Designing a minibinder for a Rhodohalobacter barkolensis protein

The target is the regulator of ribonuclease activity B domain-containing protein from Rhodohalobacter barkolensis.

Target sequence: MKESPMDPIITNINREILEFIEQLDSDPDVERIITFWFYSNSEENIYRLAHHLQELSMKIGYCGKSCSDTHKYILISIKRLRPKIEMMNNLCTYFNEIAGRYDVAYDGWETQVEP

Starting minibinder sequence: VIDLSPPDDNLAIYLRAARDADGRQVIQFYLRNVDDDDDADAATRPPSHRHFSIPAGSGFTVTRDDDDDDDDYTRYTITDADGNEVILRLPKPQ

In silico complex, binder last:
Amino acid sequence: MKESPMDPIITNINREILEFIEQLDSDPDVERIITFWFYSNSEENIYRLAHHLQELSMKIGYCGKSCSDTHKYILISIKRLRPKIEMMNNLCTYFNEIAGRYDVAYDGWETQVEP
Amino acid sequence: VIDLSPPDDNLAIYLRAARDADGRQVIQFYLRNVDDDDDADAATRPPSHRHFSIPAGSGFTVTRDDDDDDDDYTRYTITDADGNEVILRLPKPQ
């Protein structure tokens, strides 16, 4: 069962991405806009998750139909932060857990590649 | 060889931790419009033909090309485990 506090799938990809960003001489103290992506085939569930994230003061960038072949609906939430490995692992683990409570799939996160 | 170097100031390189159609984790690199505040465009449009995906955990290397003559940009090459290459040109830090 993959309900450990820190799913190694999440932590391994985060480490790989942050090591890449570090190699580009990006300033680690600069805040970045990070988007977190969620998918569901249930319109009700994805809007319930969006409402919950708004109660937690997250900004919602989009919630609605997706272009995915596997899921009809997508939710994108936004946070401005310094993407340090511990912070990202904690956030992604939390988002994966809370999405599961709403029967929504947490997909991953996005940021701009900046020098 | 895929060249993801932005052709002008209106495009930037984005990176996403995502899942493929089989649910496997991938790292995606792609171009999109920087001035586009509309996450709906990113969410509702298929990836452009200028994108590159690497399976998570498969390994990749990043090489900085020190022989590049460009004064304003640094060239990086990303090489995946199969030897496929992606070129990025990013502005040099001031």

Every structure and binding outcome described here comes from computational prediction, and none has been measured.

1. Taking the starting binder as the parent sequence, what do Gln25Asp, Phe29Pro and Thr44Phe do together? They bring a large predicted loss, and the parent stays. Binder Gln25 originally touches target Ile9 and Ile13, Phe29 meets target Phe20, and Thr44 meets target Tyr62. The variant cannot be placed reliably, so its contacts are unknown. Proline disrupts strand hydrogen bonding and aspartate suits nonpolar neighbors poorly, but no single substitution can be blamed.

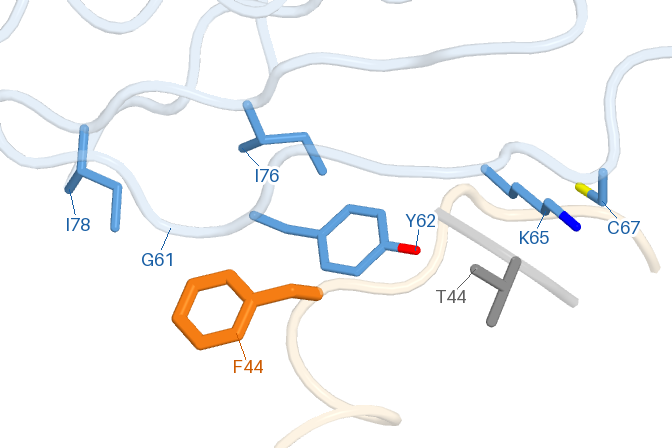
Thr44Phe is laid onto the parent's pose near target Tyr62 and Cys67, with the old side chain gray, the new one orange and target residues blue. Each close-up shows one of several predicted models, with close polar atoms joined by dashes; the discussion ignores those that don't recur across predictions.

2. How does the binder respond to Ala21Leu, Thr44Ala and Phe60Gln? Predicted binding is unchanged, so the parent is retained. Loop position 21 only grazes target Thr70 with either side chain. Ala44 gives up the helix's contact with target Tyr62 at that position, while Gln60 keeps target Phe20 but loses Glu16. The lost contacts seem dispensable, at least in this combination.

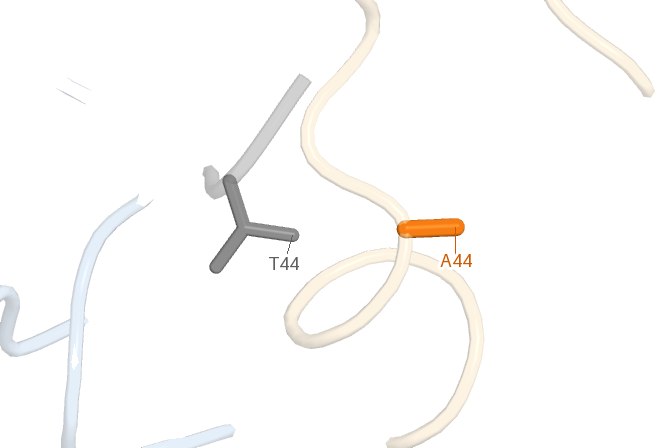
Thr44Ala is shown with the old binder laid onto the new pose and no target residue close enough to draw.

3. What happens with Leu15Phe, in the binder's first strand? Predicted binding is sharply reduced, and leucine stays. Leu15 lies against target Ile17, Phe20 and Val113 and forms a backbone hydrogen bond with target Thr111. Phenylalanine keeps all of these and also reaches target Ile21, so the contacts alone do not explain the loss. The rigid ring may be too bulky for this hydrophobic site.

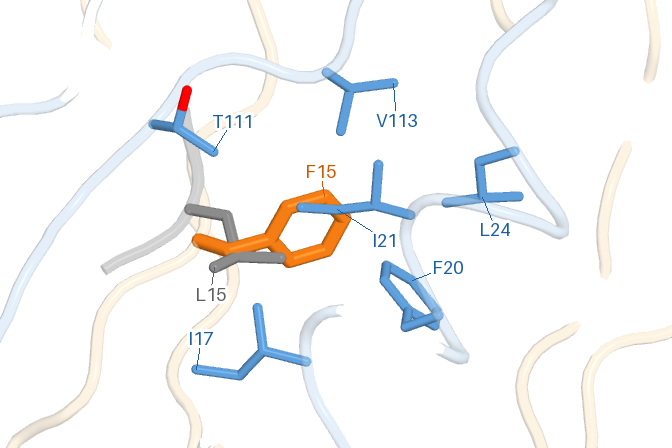
Leu15Phe is shown with target Ile17, Phe20, Ile21, Leu24, Thr111 and Val113.

4. What is the effect of combining Ala18Lys, Arg32Asn and Leu90Tyr? The set is predicted to be harmless, though it is not adopted. Binder position 18 remains at the fringe of target Asp107. Asn32 loses the salt bridge arginine makes with target Glu110, and Tyr90 trades target Leu24 and Val113 for Pro115. The salt bridge appears nonessential, although the other substitutions could mask its loss.

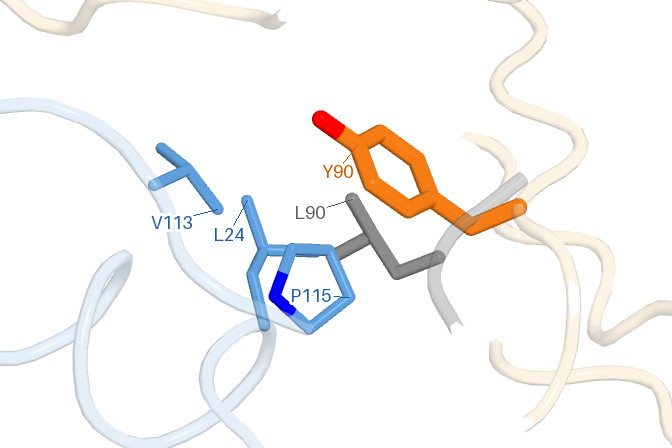
Leu90Tyr is shown with target Leu24, Val113 and Pro115.

5. Does Ile27Leu, in the binder's second strand, make a difference? Predicted binding holds level, and the parent stands. Both side chains rest against Ile13, Glu16 and Ile17 on a target helix. The two are equally large and similarly hydrophobic, which probably lets either cover this patch despite their different branching.

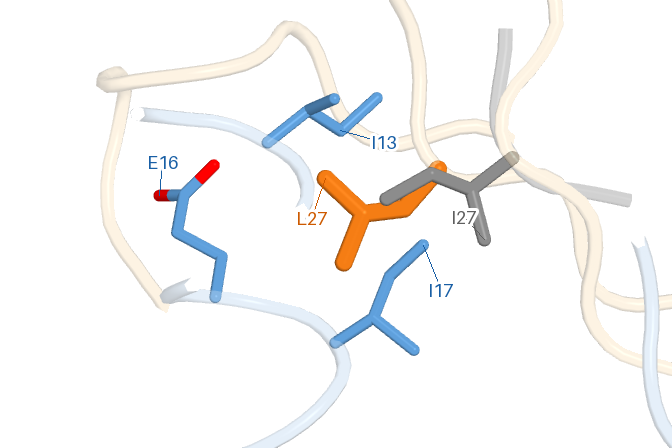
Ile27Leu is shown with target Ile13, Glu16 and Ile17.

6. How does Phe29Gln fare, further along that strand? It gives a predicted loss and is dropped. The binder's Phe29 ring sits against target Phe20, whereas glutamine finds no lasting partner. A flexible, polar side chain is probably a poor replacement for this meeting of two aromatic rings.

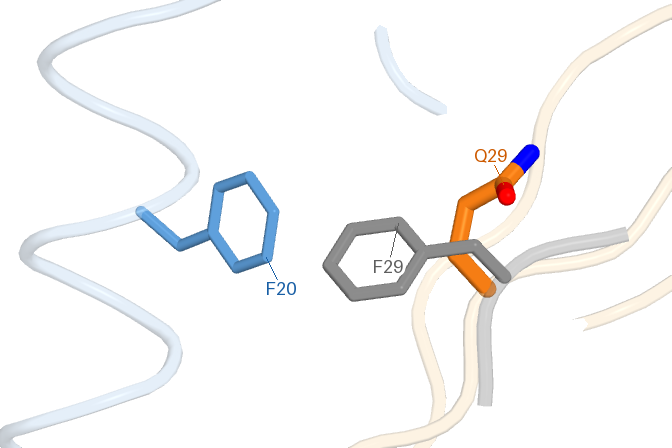
Phe29Gln is shown with target Phe20.

7. What follows from Ile78Ala, in the binder's fifth strand? The substitution is predicted to be harmful, so isoleucine remains. Binder Ile78 touches target Phe20, and alanine is too short to maintain that contact. Binder Ile27 and Ile54 now meet the ring, while Leu15 loses it. The rearrangement apparently cannot replace the hydrophobic bulk removed.

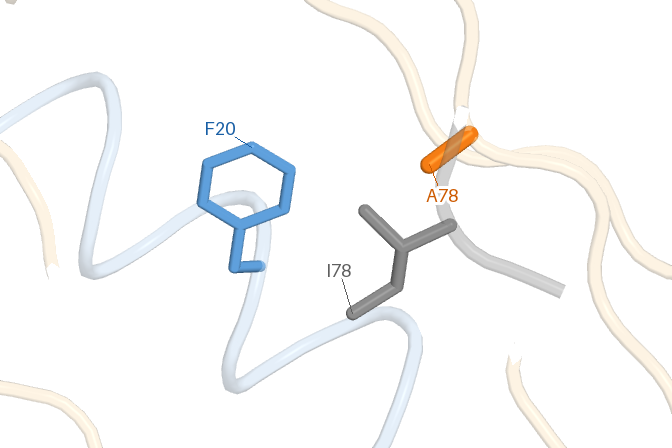
Ile78Ala is shown with target Phe20.

8. What does Leu90Lys do in the binder's sixth strand? Predicted binding is unchanged, and the parent is kept. Lysine preserves leucine's contacts with target Leu24 and Val113, reaches Pro115, and hydrogen bonds to target Ser26 and the backbones of Leu24 and Glu114. Its long carbon chain may stand in for leucine, while the new bonds perhaps only repay the cost of displacing water.

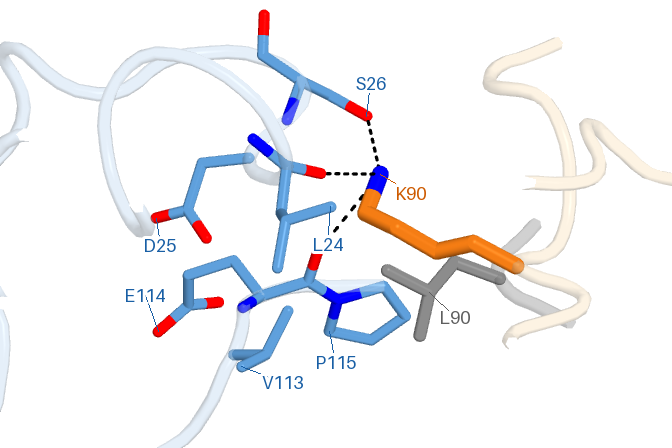
Leu90Lys is shown with target Leu24, Ser26, Val113, Glu114 and Pro115.

9. What is the outcome of Phe29Asp? Predicted binding is reduced, and phenylalanine stays. The binder shifts its pose, and Asp29, no longer at target Phe20, touches target Cys67 and hydrogen bonds to the backbone of Ser68. Binder Gln25 and Ile27 both lose target Ile13. Together with the glutamine result, this suggests that position 29 needs a nonpolar surface facing Phe20.

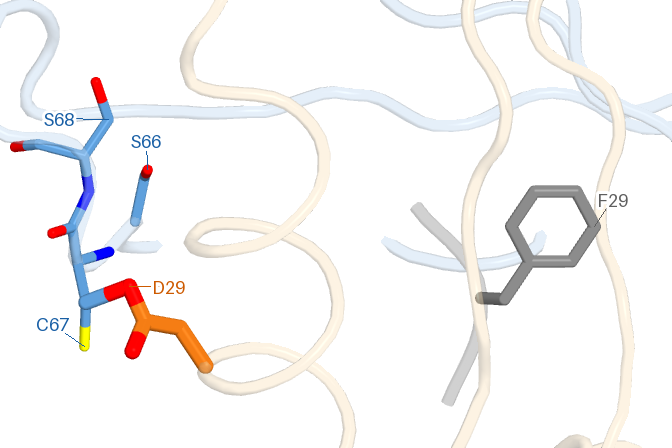
Phe29Asp is shown with target Ser66, Cys67 and Ser68, the old binder laid onto the new pose.

10. How does the binder take Pro91Phe? There is neither a predicted gain nor a loss, so the parent continues. Binder Pro91 lies against Pro115, the target's last residue, which phenylalanine merely brushes. This contact at the edge of the interface probably contributes little.

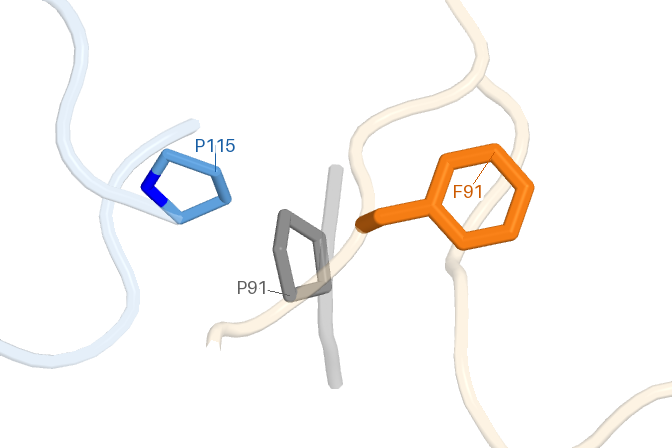
Pro91Phe is shown with target Pro115.

11. What comes of Arg19His, in the binder's first strand? It yields a predicted gain, and this design becomes the parent sequence. Arg19 touches target Asp107 and hydrogen bonds to it through the binder backbone. Histidine retains both interactions and adds hydrogen bonds to the side chain and backbone of Asp107. Its compact ring plausibly positions polar atoms better than the long arginine does. Elsewhere, binder Tyr14 gains a hydrogen bond to target Gln112.

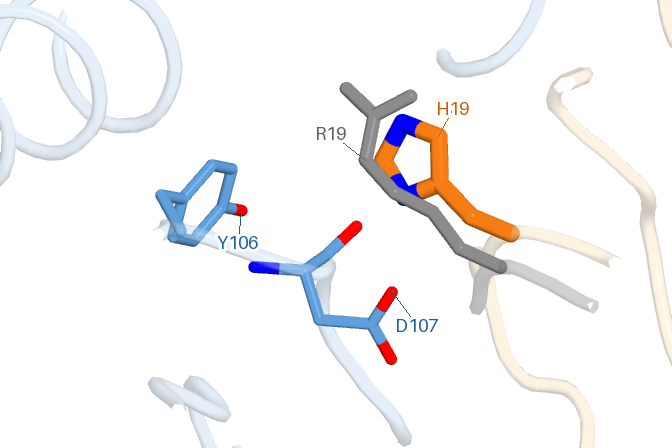
Arg19His is shown with target Tyr106 and Asp107.

12. What does Asp38Ala do in the parent sequence that now carries His19? It is predicted to be harmless but is not carried forward. Neither aspartate nor alanine at this binder loop position contacts the target consistently, so removing the charge alone seems to matter little.

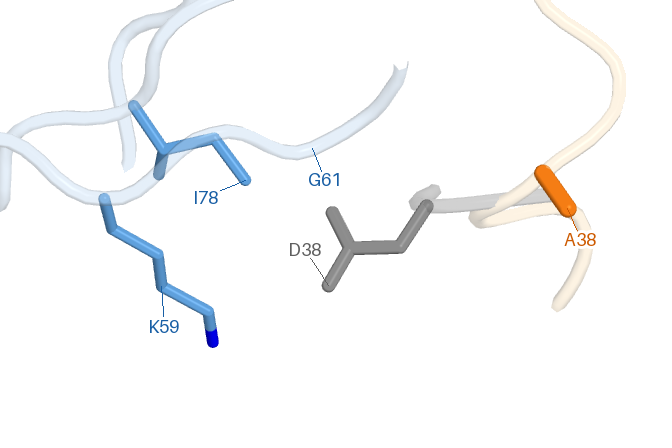
Asp38Ala is shown with target Lys59, Gly61 and Ile78.

13. What results from His19Leu? Predicted binding drops, and histidine is retained. Leucine only skims target Tyr106 and Asp107, and all of histidine's hydrogen bonds to Asp107 disappear, including the one from the binder backbone. The order of histidine, then arginine, then possibly leucine cannot be fully established, since the last two are never compared directly, but histidine's advantage over both suggests that well-placed polar atoms matter here.

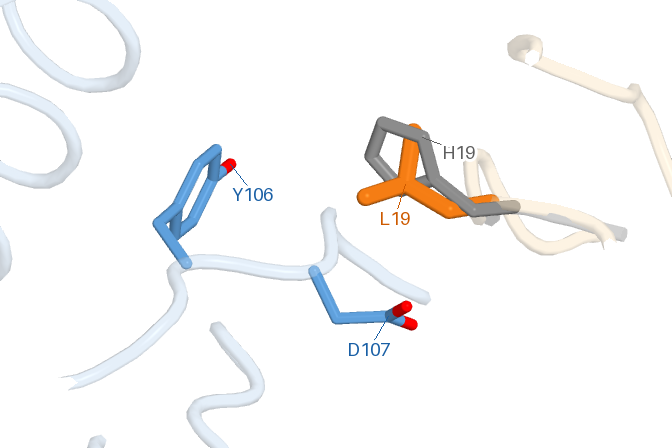
His19Leu is shown with target Tyr106 and Asp107.

14. How does Leu90Val perform? The predicted loss is large, and leucine stays. In this parent, binder Leu90 touches target Leu24 and Pro115, while the shorter valine reaches only Pro115. Binder Leu15 also loses target Phe20. Short reach or branching close to the backbone may be responsible. Losing Leu24 is not a sufficient explanation, since the design containing Tyr90 loses it without a predicted penalty.

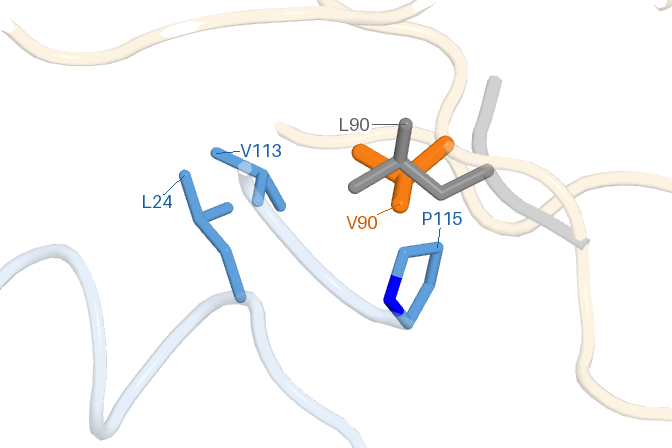
Leu90Val is shown with target Leu24, Val113 and Pro115.

15. What happens when Ile13Arg, Tyr30Asn and Thr44Ser are made together? They are predicted to be very harmful and are discarded. Before the change, binder Ile13 pairs its backbone with target Val113 and touches that residue, Tyr30 hydrogen bonds to target Glu110, and Thr44 meets target Tyr62. Afterward, no dependable binding arrangement emerges. Disturbed strand pairing is one possible cause, but the substitutions cannot be judged separately.

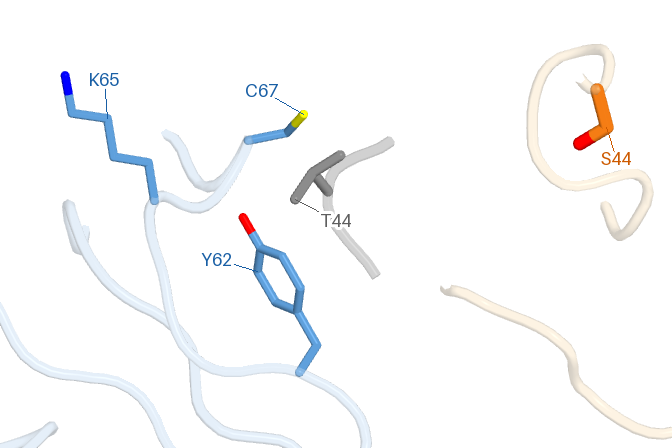
Thr44Ser is laid onto the parent's pose near target Tyr62, Lys65 and Cys67.

16. What is the effect of Leu90Met? Predicted binding is reduced, leaving the parent in place. Methionine touches target Val113 instead of Leu24 and Pro115, and binder Leu15 again loses target Phe20. Methionine is both long and hydrophobic, so neither property guarantees a fit. With lysine and tyrosine tolerated in the earlier parent, the contacts offer no simple rule for position 90.

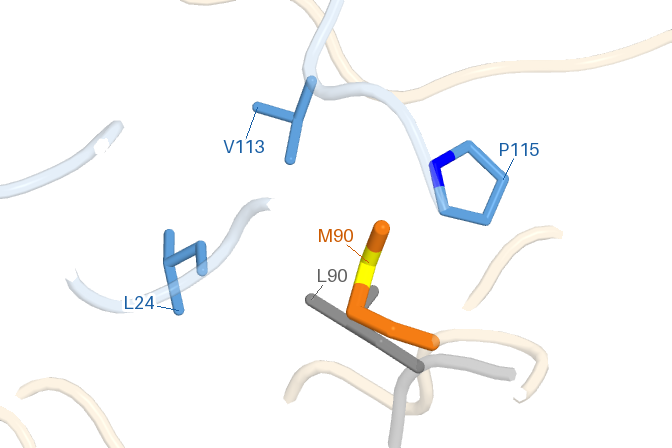
Leu90Met is shown with target Leu24, Val113 and Pro115.

17. How do Tyr14Phe, Asp37Leu and Asp38Ala work as a set? Predicted binding is improved, and this design becomes the parent sequence. Binder Phe14 keeps tyrosine's contacts with target Glu110, Thr111 and Gln112 but loses the hydrogen bond to Gln112. Neither loop aspartate engages the target steadily, whereas Leu37 meets target Gly61, Ile76 and Ile78, and Ala38 meets target Tyr62. Covering this largely nonpolar sheet surface is a plausible source of the gain. Asp38Ala alone is neutral, but the individual roles within the set remain unresolved.

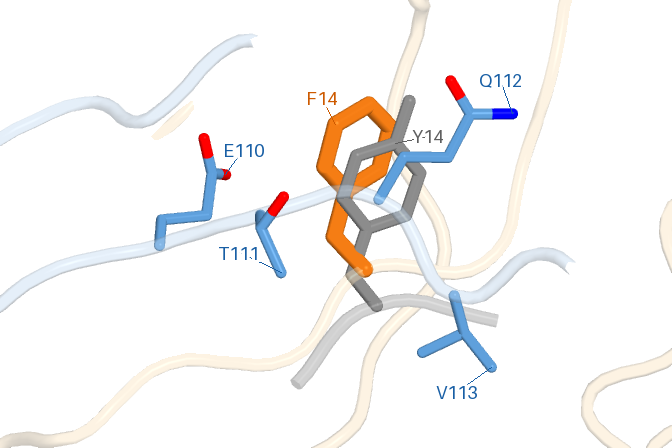
Tyr14Phe is shown with target Glu110, Thr111, Gln112 and Val113.

18. What does Ala56Leu do to the new parent sequence? It causes a large predicted loss, so alanine remains. From its binder loop, Ala56 touches only target Ile13, while leucine also reaches target Ile9, Asn12 and Glu16. However, binder Leu15 loses target Phe20 and Thr111 as side-chain partners, and His19 loses its backbone hydrogen bond to target Asp107. The extra bulk may act as a wedge that unsettles the first strand.

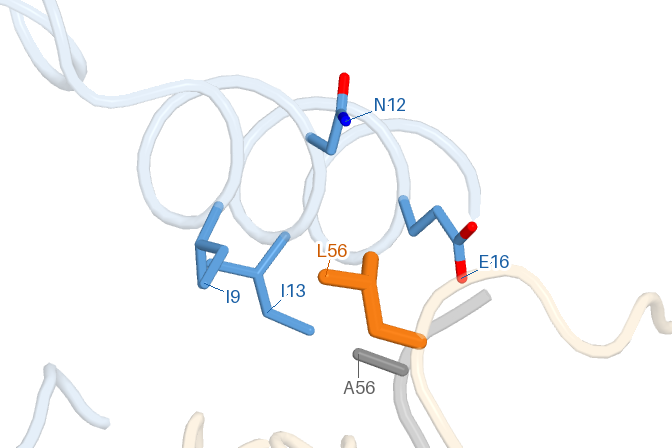
Ala56Leu is shown with target Ile9, Asn12, Ile13 and Glu16.

19. Where do Ile27Val, Thr44Val and Phe60Trp leave the binder? The combination is predicted to be harmful, and the parent stands. Binder Val27 keeps target Ile13 and Ile17 but exchanges Glu16 for Phe20. Val44 touches target Trp37, as threonine does in this parent, and Trp60 keeps target Phe20 while trading Glu16 for Glu19. A poorer fit along the target helix is possible, though no one substitution is isolated.

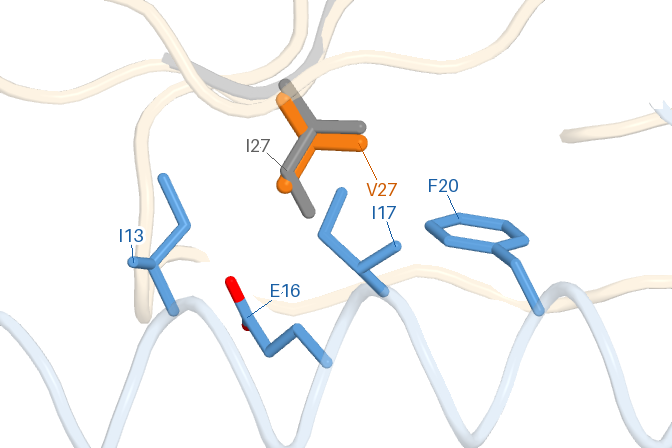
Ile27Val is shown with target Ile13, Glu16, Ile17 and Phe20.

The best design overall is design 17, which carries Tyr14Phe, Arg19His, Asp37Leu and Asp38Ala and shows a large predicted gain over the start, with a confidently modelled interface.

Final sequence: VIDLSPPDDNLAIFLRAAHDADGRQVIQFYLRNVDDLADADAATRPPSHRHFSIPAGSGFTVTRDDDDDDDDYTRYTITDADGNEVILRLPKPQ

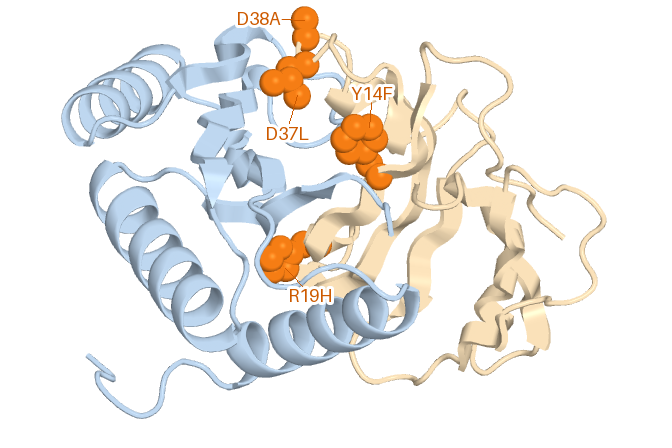
The whole final complex is shown with the target pale blue, the binder pale orange and the side chains that differ from the start as orange spheres.

The predictions favor a binder whose first strand pairs with the target's edge strand, with binder positions 13, 15 and 17 bonding to the backbone of target Val113, Thr111 and Trp109. At the end of this pairing, histidine is the preferred residue tested at position 19, where it hydrogen bonds to target Asp107. Alongside it, the target helix calls for closely fitted hydrophobic side chains: leucine at binder position 15, phenylalanine at 29 and isoleucine at 78 around target Phe20, and isoleucine or leucine at 27 against target Ile13 and Ile17. The favored design also keeps a small alanine at 56 and leucine at 90, and combines Phe14 with nonpolar residues at 37 and 38 that cover the target's sheet around Tyr62, Ile76 and Ile78.

The predictions argue against extra bulk at binder positions 15 and 56, polar side chains at 29, alanine at 78, leucine at 19, and valine or methionine at 90. Additional contacts are not enough on their own to improve predicted binding, and they appear to help only when the strand pairing and hydrophobic fit are preserved.